Computed effects of VH and VL edits on an antibody Fv against a peptidase inhibitor family I36 protein

One arginine stands out on the surface considered here: it lies on a strand of a Streptomyces peptidase inhibitor family I36 protein, where it offers an antibody a positive charge to pair with. The binder was an Fv, made of a VH and a VL domain. Both the complexes and the effects of edits on binding were computed from modelled interfaces; nothing was measured.

Target sequence: MGTTAHAAQSAQSAQSAQSVQSVQGEPTVRIMAGSCSSGNFCMFDLVNYNAGSTTSTNLWRDIVHDDDNFAGNHWRDGNGNLTTQVMDNRTSSVKNESGCRVYLWSNPGYSGENIAYSDGSWDPDLGARPFVGDNAASSADFSC
Starting Fv, VH then VL: VH: EVQLVESGGGLVQPGGSLRLSCAASGFTDSSSVTHWVRQAPGKGLEWVAAINHNGGSTYYADSVKGRFTISADTSKNTAYLQMNSLRAEDTAVYYCSRYYLPENQRVWGQGTLVTVSS VL: DIQMTQSPSSLSASVGDRVTITCRASQDIFYNLAWYQQKPGKAPKLLIYSADRLQSGVPSRFSGSRSGTDFTLTISSLQPEDFATYYCQQSFNSPLTFGQGTKVEIK

Co-folded model of the target and the binder:
Amino acid sequence: MGTTAHAAQSAQSAQSAQSVQSVQGEPTVRIMAGSCSSGNFCMFDLVNYNAGSTTSTNLWRDIVHDDDNFAGNHWRDGNGNLTTQVMDNRTSSVKNESGCRVYLWSNPGYSGENIAYSDGSWDPDLGARPFVGDNAASSADFSC
Amino acid sequence: EVQLVESGGGLVQPGGSLRLSCAASGFTDSSSVTHWVRQAPGKGLEWVAAINHNGGSTYYADSVKGRFTISADTSKNTAYLQMNSLRAEDTAVYYCSRYYLPENQRVWGQGTLVTVSS
Amino acid sequence: DIQMTQSPSSLSASVGDRVTITCRASQDIFYNLAWYQQKPGKAPKLLIYSADRLQSGVPSRFSGSRSGTDFTLTISSLQPEDFATYYCQQSFNSPLTFGQGTKVEIK
């Protein structure tokens, strides 16, 4: 039941660690900071894709479809659990592995100022982006 | 009928100060970012500064960092550019610009001239 | 800082010509590039945002495209009112640098 060993993980991919729990029980899944599975647009609460975070401060969320209002979304923590912490106006870095162009918007409903990310692009610090800055994104849509 | 109106330009000696204002009228939204862009006589456009009204983050071009301060007063729907330690190369028309959400358009003011000369 | 290298610095063309103007970014800005038109004595007017998106109210003869860090503004059939100076601006990283401009003169 559960894992007593969160492997001391190197920079190896943690994408499979988000996968299905075992038949004998529900293991605790540890999510490596900065992981982003293929097909996803991944958002991180901290700069540099949550580098240096603890399990409780490794706040992340991935999406595969448009999201018209981040106020309706909660962050997941380093165990993969949904938290009570709302995403809206809290994104500091992103990775786009979605296969699509993704727009981040300053307002809900894909409106206001925007910044666009190519497939495969990563942005370590939204604070450097005047149009949609640090802790300011409120919606995202995909252009495929 | 939305407008941005710059004011506060004029003639000033090197080392002097001016405060520019960017007053918004007819805006029914809260804009997220105000930009200042300048254009020296006969020259191209140069981005100067921006303020994100959400959270108050400020950004500056290297040529003005430490000398200019951008601010906003949301109760007056006005942004400001405080320009200190002015130099001859700061001589330009200064424009402000802001996104207007209901019309999905970027609005510009008419510009205000700043001349820095002995 | 991201340098925006715009070319040509000027061009002359006849009404009806296809005109292209290019910008190159010194580093990746993804799609975060705008094109502006400026007529003498006037503020700039946004034509294209996000590299290839036409701003509302702008004639469809204007278009933008991206190939890596190379960006192109195209006017498919030049009109007399298109006499102006055109600027690109990257909208990704502070400072939000402009290209040096392209003056388009009607023959």

Numbering runs sequentially along each chain. Residues labelled VH or VL belong to the binder, and all others to the target. The arginine is Arg101. In the starting model it formed a salt bridge with VL Asp52 and lay against VL Tyr31, with the like charge of VL Arg53 nearby. Across the site, VH Arg106 formed a salt bridge with Glu113, while VL Leu96 packed against Pro130 and Phe131.

The first mutant carried two VL edits, tyrosine 31 to glycine in CDR-L1 and arginine 53 to phenylalanine in CDR-L2. Together they were predicted to be strongly deleterious, so the starting design remained the running best. Tyr31 had packed on Arg101 and Ser118, and Arg53 had hydrogen-bonded to Tyr103 and Ser143. The mutant's modelled pose was unreliable, so its new contacts cannot be read; loss of polar groups at 53 may have contributed.

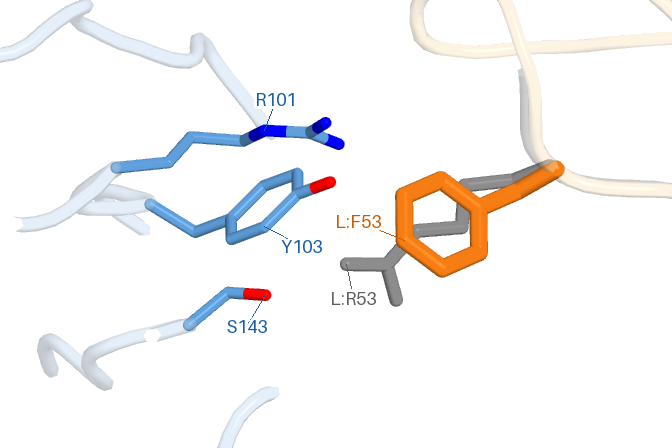
VL arginine 53 to phenylalanine, laid onto the earlier pose, with target Arg101, Tyr103 and Ser143 (old side chain gray, new one orange, target residues blue). Here and below, any dashes link polar atoms that lie close in one sampled model; the discussion ignores those that don't recur across predictions.

The next mutant combined VH tyrosine 99 to isoleucine, in CDR-H3, with VL serine 50 to glycine, in CDR-L2. The pair was predicted to be strongly beneficial and became the running best. Tyr99 had packed on Gly112; Ile99 packed on both Gly112 and Glu113. Ser50 had touched Tyr103 and hydrogen-bonded to Asn114, whereas Gly50 used its backbone to hydrogen-bond to Tyr103. VH Asn104 also gained a hydrogen bond to the backbone of Gly112. A compact, greasy side chain at 99 may suit this spot, but the two edits were not separated.

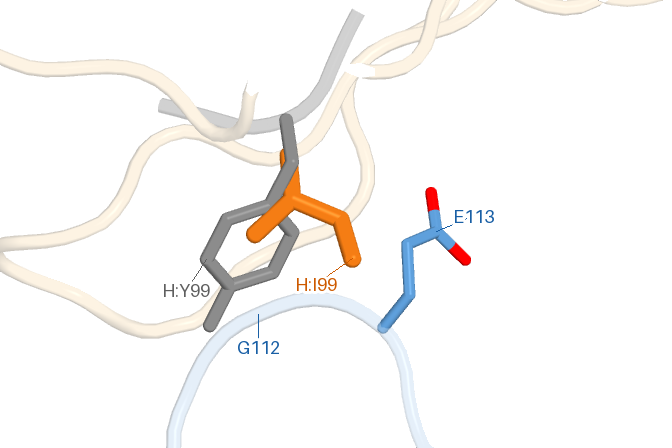
VH tyrosine 99 to isoleucine, with target Gly112 and Glu113.

Three VL edits came next: tyrosine 49 to serine in the framework, and aspartate 52 to tyrosine and arginine 53 to methionine in CDR-L2. This mutant was expected to hurt binding, and the running best stood. Ser49 kept only a faint contact with Asn114, where Tyr49 had packed on Trp105 and Asn114. Tyr52 packed on Arg101 but could not replace the salt bridge of Asp52, and Met53 gave up a salt bridge with Asp141 while packing on Tyr103 and Trp105. Lost negative charge beside Arg101 is a plausible cause.

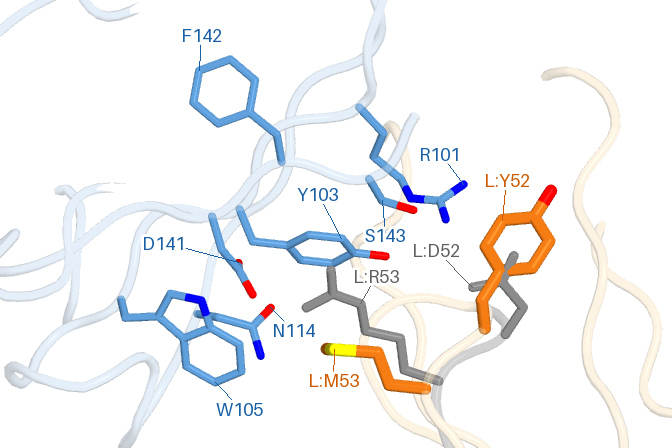
VL arginine 53 to methionine and aspartate 52 to tyrosine, with target residues including Arg101, Tyr103, Trp105 and Asp141.

Another VL mutant joined asparagine 32 to histidine (CDR-L1), tyrosine 49 to phenylalanine (framework) and asparagine 93 to phenylalanine (CDR-L3). It was predicted to be strongly deleterious and was not carried forward. His32 kept the packing on Ile115 and Ala116 and the hydrogen bond to the backbone of Ala116, and Phe49 kept its contacts with Trp105 and Asn114. The clearest change was at 93, where Asn had hydrogen-bonded to Arg129 and Phe only grazed Pro130. Losing a polar partner for that arginine may explain part of the drop.

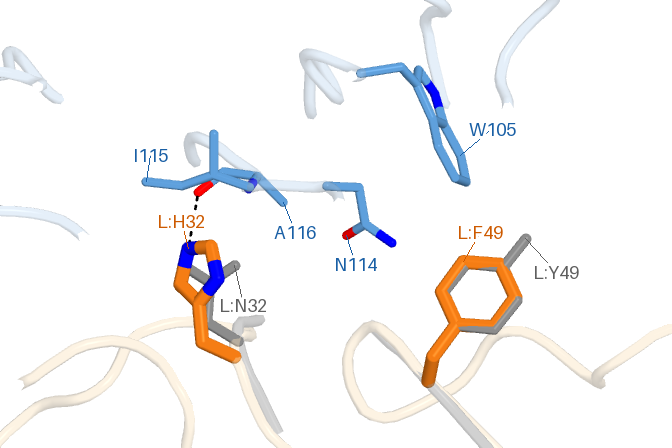
VL asparagine 32 to histidine and tyrosine 49 to phenylalanine, with target Trp105, Asn114, Ile115 and Ala116.

In the following mutant, VH tyrosine 59 became phenylalanine in CDR-H2 and VL tyrosine 31 became arginine in CDR-L1. The combination was expected to hurt, leaving the running best unchanged. Phe59 packed on Pro130 just as Tyr59 had. Arg31 touched more of the target than Tyr31, reaching Ala116 and Tyr117 and hydrogen-bonding to Ser118, yet it placed a positive charge close to Arg101. That repulsion may have outweighed the added contact.

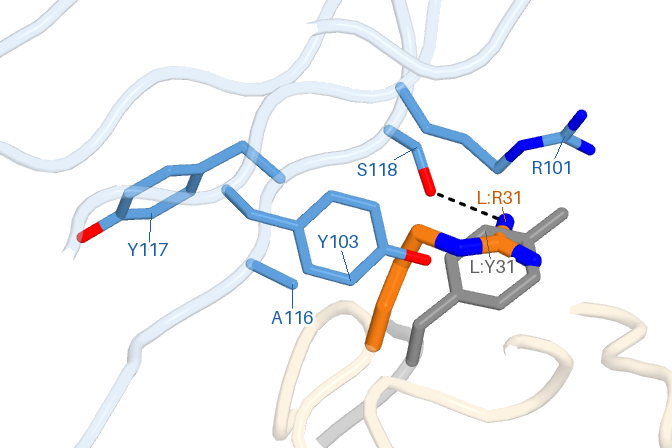
VL tyrosine 31 to arginine, with target Arg101, Tyr103, Ala116, Tyr117 and Ser118.

VH leucine 101 to tyrosine, in CDR-H3, was then tried with VL glycine 50 to alanine and aspartate 52 to glutamate, both in CDR-L2. The mutant was predicted to be strongly deleterious, and the running best held. Tyr101 still packed on Asn107 and Ser111 and added Pro108; Glu52 preserved the salt bridge with Arg101. Ala50 packed on Tyr103 but lost the backbone hydrogen bond, and VH His35 lost its hydrogen bond to Glu113. These contacts do not account for so large a drop, though the bulkier tyrosine may have fitted poorly.

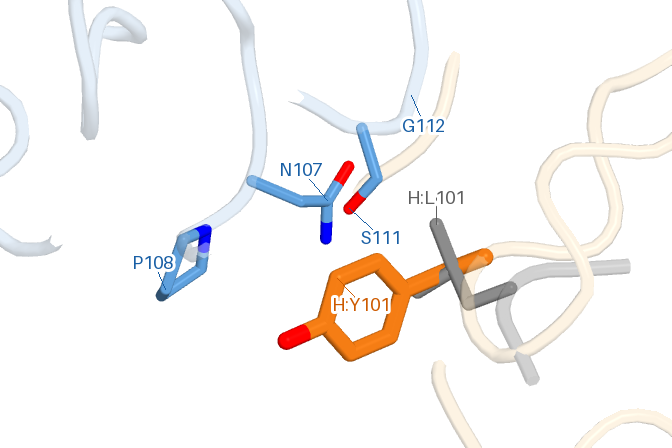
VH leucine 101 to tyrosine, with target Asn107, Pro108, Ser111 and Gly112.

Two VH edits followed, valine 33 to histidine in CDR-H1 and asparagine 104 to serine in CDR-H3. Their joint effect was predicted to be neutral, and the running best was retained. His33 kept the packing on Glu113 and added hydrogen bonds to the backbone of Phe131 and Val132. Ser104 left only a faint touch on Ser111, losing the hydrogen bond that Asn104 had made to the backbone of Gly112. Polar contacts gained and lost may have roughly cancelled.

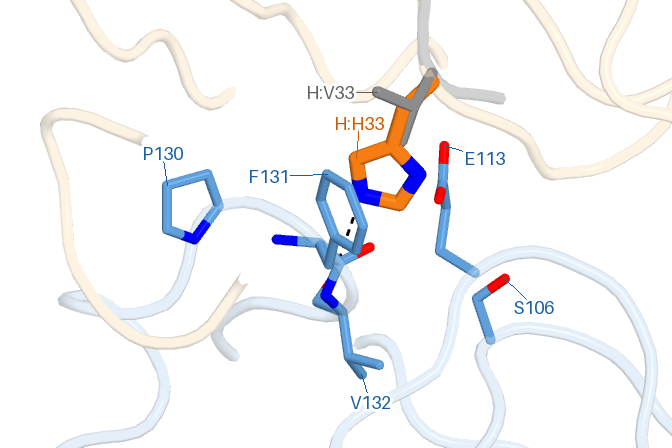
VH valine 33 to histidine, with target residues including Glu113, Phe131 and Val132.

A VL mutant paired asparagine 32 to tyrosine in CDR-L1 with asparagine 93 to glutamate in CDR-L3. It was predicted to be strongly deleterious, so neither edit was kept. Asn32 had packed on Ile115 and Ala116 and hydrogen-bonded to the backbone of Ala116, while Asn93 had hydrogen-bonded to Arg129. No trustworthy placement emerged for the replacements. Tyrosine's greater size at 32 is a possible cause; a charge clash at 93 is not, since glutamate and Arg129 are opposites.

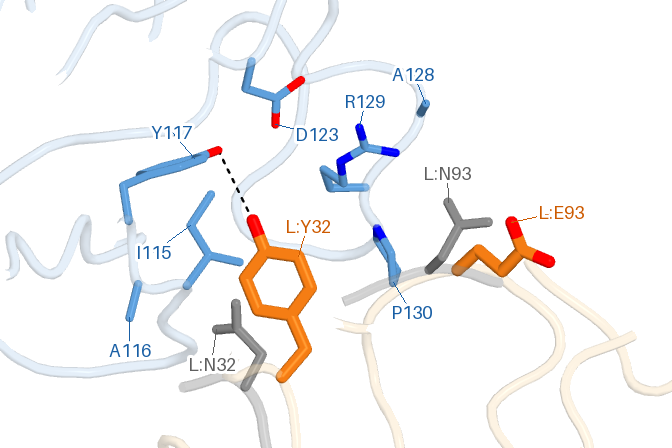
VL asparagine 32 to tyrosine and asparagine 93 to glutamate, with target residues including Ile115, Ala116 and Arg129.

The next mutant held three VH edits: tyrosine 59 to methionine in CDR-H2, and isoleucine 99 to threonine and arginine 106 to tyrosine in CDR-H3. It was predicted to be strongly deleterious and was set aside. Met59 still packed on Pro130, and Thr99 packed on Gly112 and hydrogen-bonded to Glu113. Tyr106, however, scarcely met Glu113, where Arg106 had formed a salt bridge. Loss of that charge pairing is the likeliest reason.

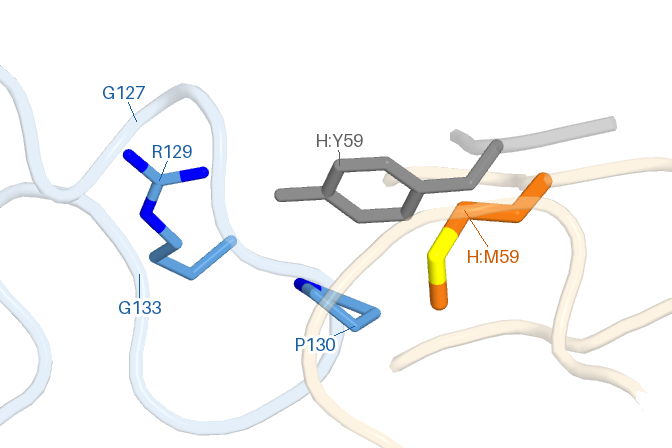
VH tyrosine 59 to methionine, with target Gly127, Arg129, Pro130 and Gly133.

VL phenylalanine 30 to glycine, in CDR-L1, was combined with VL glycine 50 to valine, in CDR-L2. The result was predicted to be neutral, and the running best stayed in place. Phe30 had packed on Ser118 and Ser121; Gly30 had only a marginal contact with Ala7. Val50 packed on Tyr103 and Ala116 but lost the backbone hydrogen bond to Tyr103. The new greasy contact at 50 may have offset the losses.

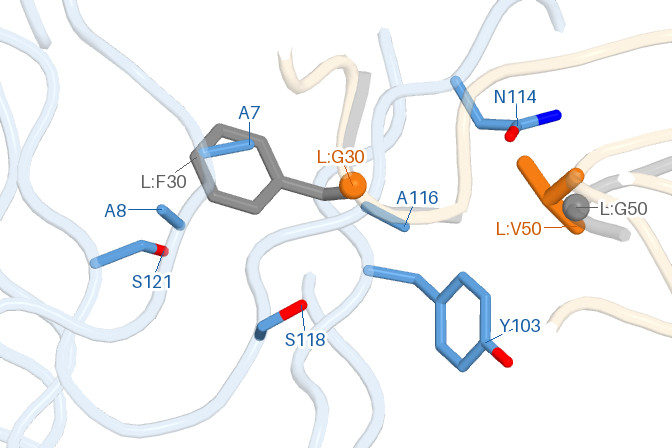
VL phenylalanine 30 to glycine and glycine 50 to valine, with target residues including Ala7, Tyr103, Ala116 and Ser121.

Three VL edits were then made together: phenylalanine 30 to tryptophan and tyrosine 31 to arginine in CDR-L1, and tyrosine 49 to leucine in the framework. They were predicted to be strongly deleterious, and the running best persisted. The originals had packed on Ser118 and Ser121 (Phe30), Arg101 and Ser118 (Tyr31), and Trp105 and Asn114 (Tyr49). The new pose was too uncertain to interpret, though Arg31 again brought positive charge towards Arg101, a plausible liability.

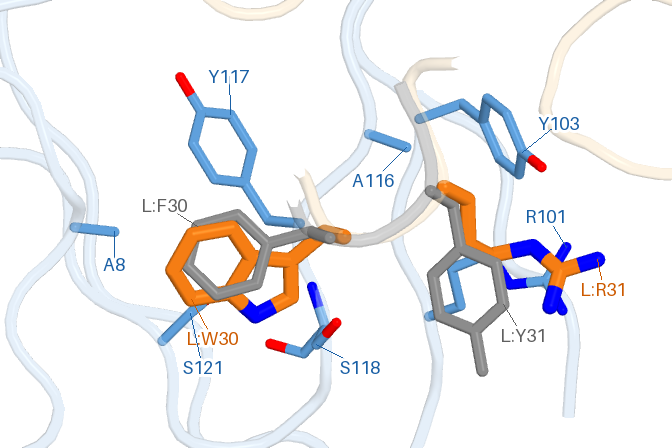
VL phenylalanine 30 to tryptophan and tyrosine 31 to arginine, laid onto the earlier pose, with target residues including Arg101, Tyr117, Ser118 and Ser121.

In another mutant, VH tyrosine 59 became arginine in CDR-H2 and VL serine 91 became threonine in CDR-L3. The pair was expected to help, and it became the running best. Tyr59 had packed on Pro130; Arg59 instead hydrogen-bonded to the backbone of Gly127. Thr91 held no steady contact, whereas Ser91 had packed on Phe131. Arginine's long, polar side chain may suit the exposed backbone there, but the edits were not tested apart.

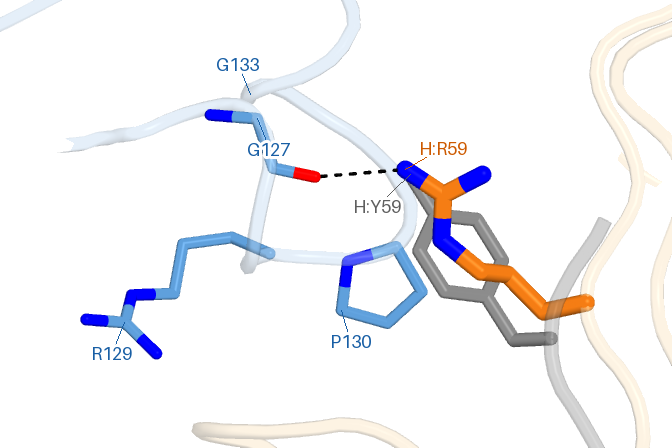
VH tyrosine 59 to arginine, with target Gly127, Arg129, Pro130 and Gly133.

VH arginine 106 to tyrosine, in CDR-H3, returned alongside VL phenylalanine 30 to valine in CDR-L1 and VL aspartate 52 to threonine in CDR-L2. This mutant was predicted to be strongly deleterious, and nothing was carried forward. Arg106 and Asp52 had formed salt bridges with Glu113 and Arg101, and Phe30 had packed on Tyr117 and Ser121. The replacements had no dependable pose, but neither tyrosine nor threonine carries the charge needed for those pairings, which probably mattered.

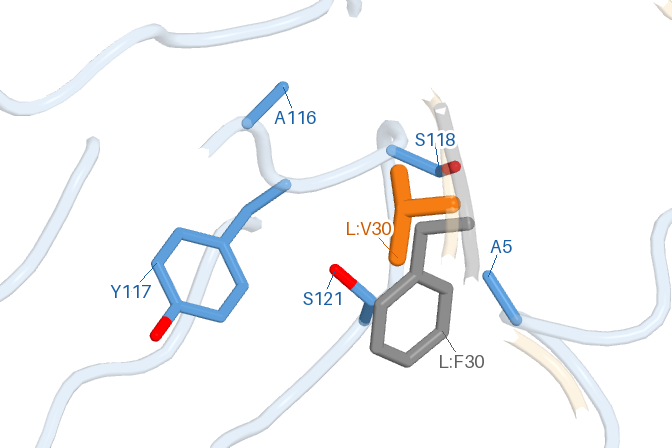
VL phenylalanine 30 to valine, laid onto the earlier pose, with target Ala5, Ala116, Tyr117, Ser118 and Ser121.

A further mutant combined VH valine 33 to asparagine in CDR-H1 with VL phenylalanine 30 to aspartate in CDR-L1 and VL phenylalanine 92 to tryptophan in CDR-L3. It was predicted to be beneficial and became the running best. Asn33 packed on Phe131 rather than Glu113. Asp30 packed on Tyr117 and Ser118 and hydrogen-bonded to Ser118 and Ser121. Trp92 kept the packing on Ile115 and Arg129, added Tyr117, and made a backbone hydrogen bond to Arg129. A polar side chain facing the two serines may have helped, but no single edit can be credited.

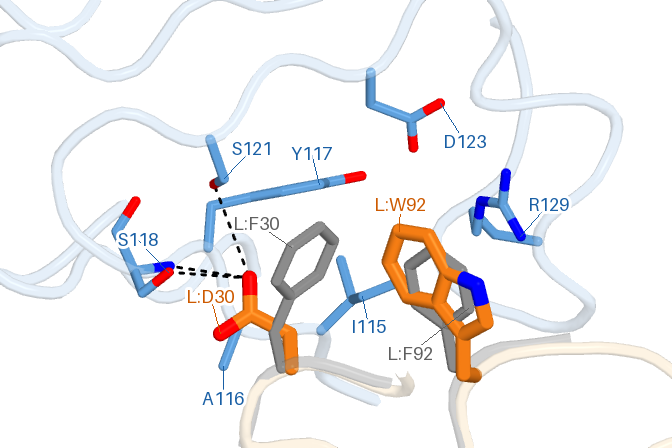
VL phenylalanine 92 to tryptophan and phenylalanine 30 to aspartate, with target residues including Ile115, Tyr117, Ser118, Ser121 and Arg129.

Final Fv, VH then VL: VH: EVQLVESGGGLVQPGGSLRLSCAASGFTDSSSNTHWVRQAPGKGLEWVAAINHNGGSTRYADSVKGRFTISADTSKNTAYLQMNSLRAEDTAVYYCSRIYLPENQRVWGQGTLVTVSS VL: DIQMTQSPSSLSASVGDRVTITCRASQDIDYNLAWYQQKPGKAPKLLIYGADRLQSGVPSRFSGSRSGTDFTLTISSLQPEDFATYYCQQTWNSPLTFGQGTKVEIK

This last running best was the overall best, predicted to bind far better than the start, with a confidently modelled interface. It carried VH Asn33, Arg59 and Ile99, and VL Asp30, Gly50, Thr91 and Trp92.

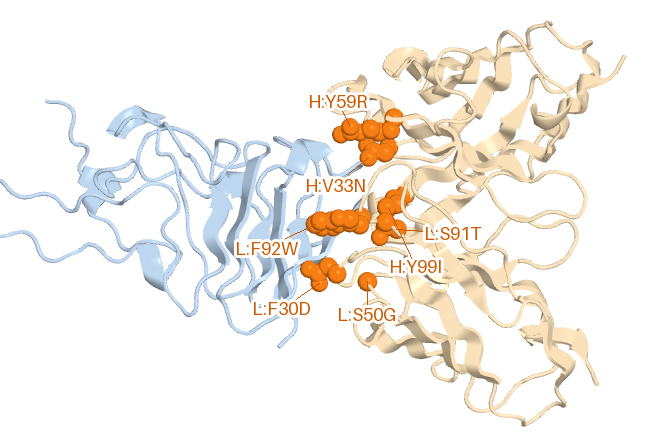
The whole final complex, target pale blue and binder pale orange, with side chains that differ from the start as orange spheres.

The predictions favored a binder that answers the target's charges. VL 52 wanted an acid for Arg101, preferably aspartate: glutamate kept the salt bridge, but only within a strongly deleterious mutant. VH 106 wanted arginine for Glu113, as both mutants with tyrosine there fell sharply, though never with that edit alone. VL 31 was best left as tyrosine, since arginine appeared only in losing mutants. VL 32 and 93 favored asparagine, beside Ala116 and Arg129; larger or charged substitutes fared badly in combination. VH 59 favored arginine, reaching the backbone of Gly127, over phenylalanine or methionine. VH 99 favored compact, greasy isoleucine near Gly112, and VH 101 favored leucine against Asn107 and Ser111. VL 50 favored glycine, although valine was tolerated in one neutral pair. VL 92 favored a broad aromatic over Ile115 and Tyr117, and VL 30 a small acid near Ser118 and Ser121. Most edits travelled together, so these preferences remain provisional; the clearest things to avoid are removing either salt bridge and adding positive charge beside Arg101.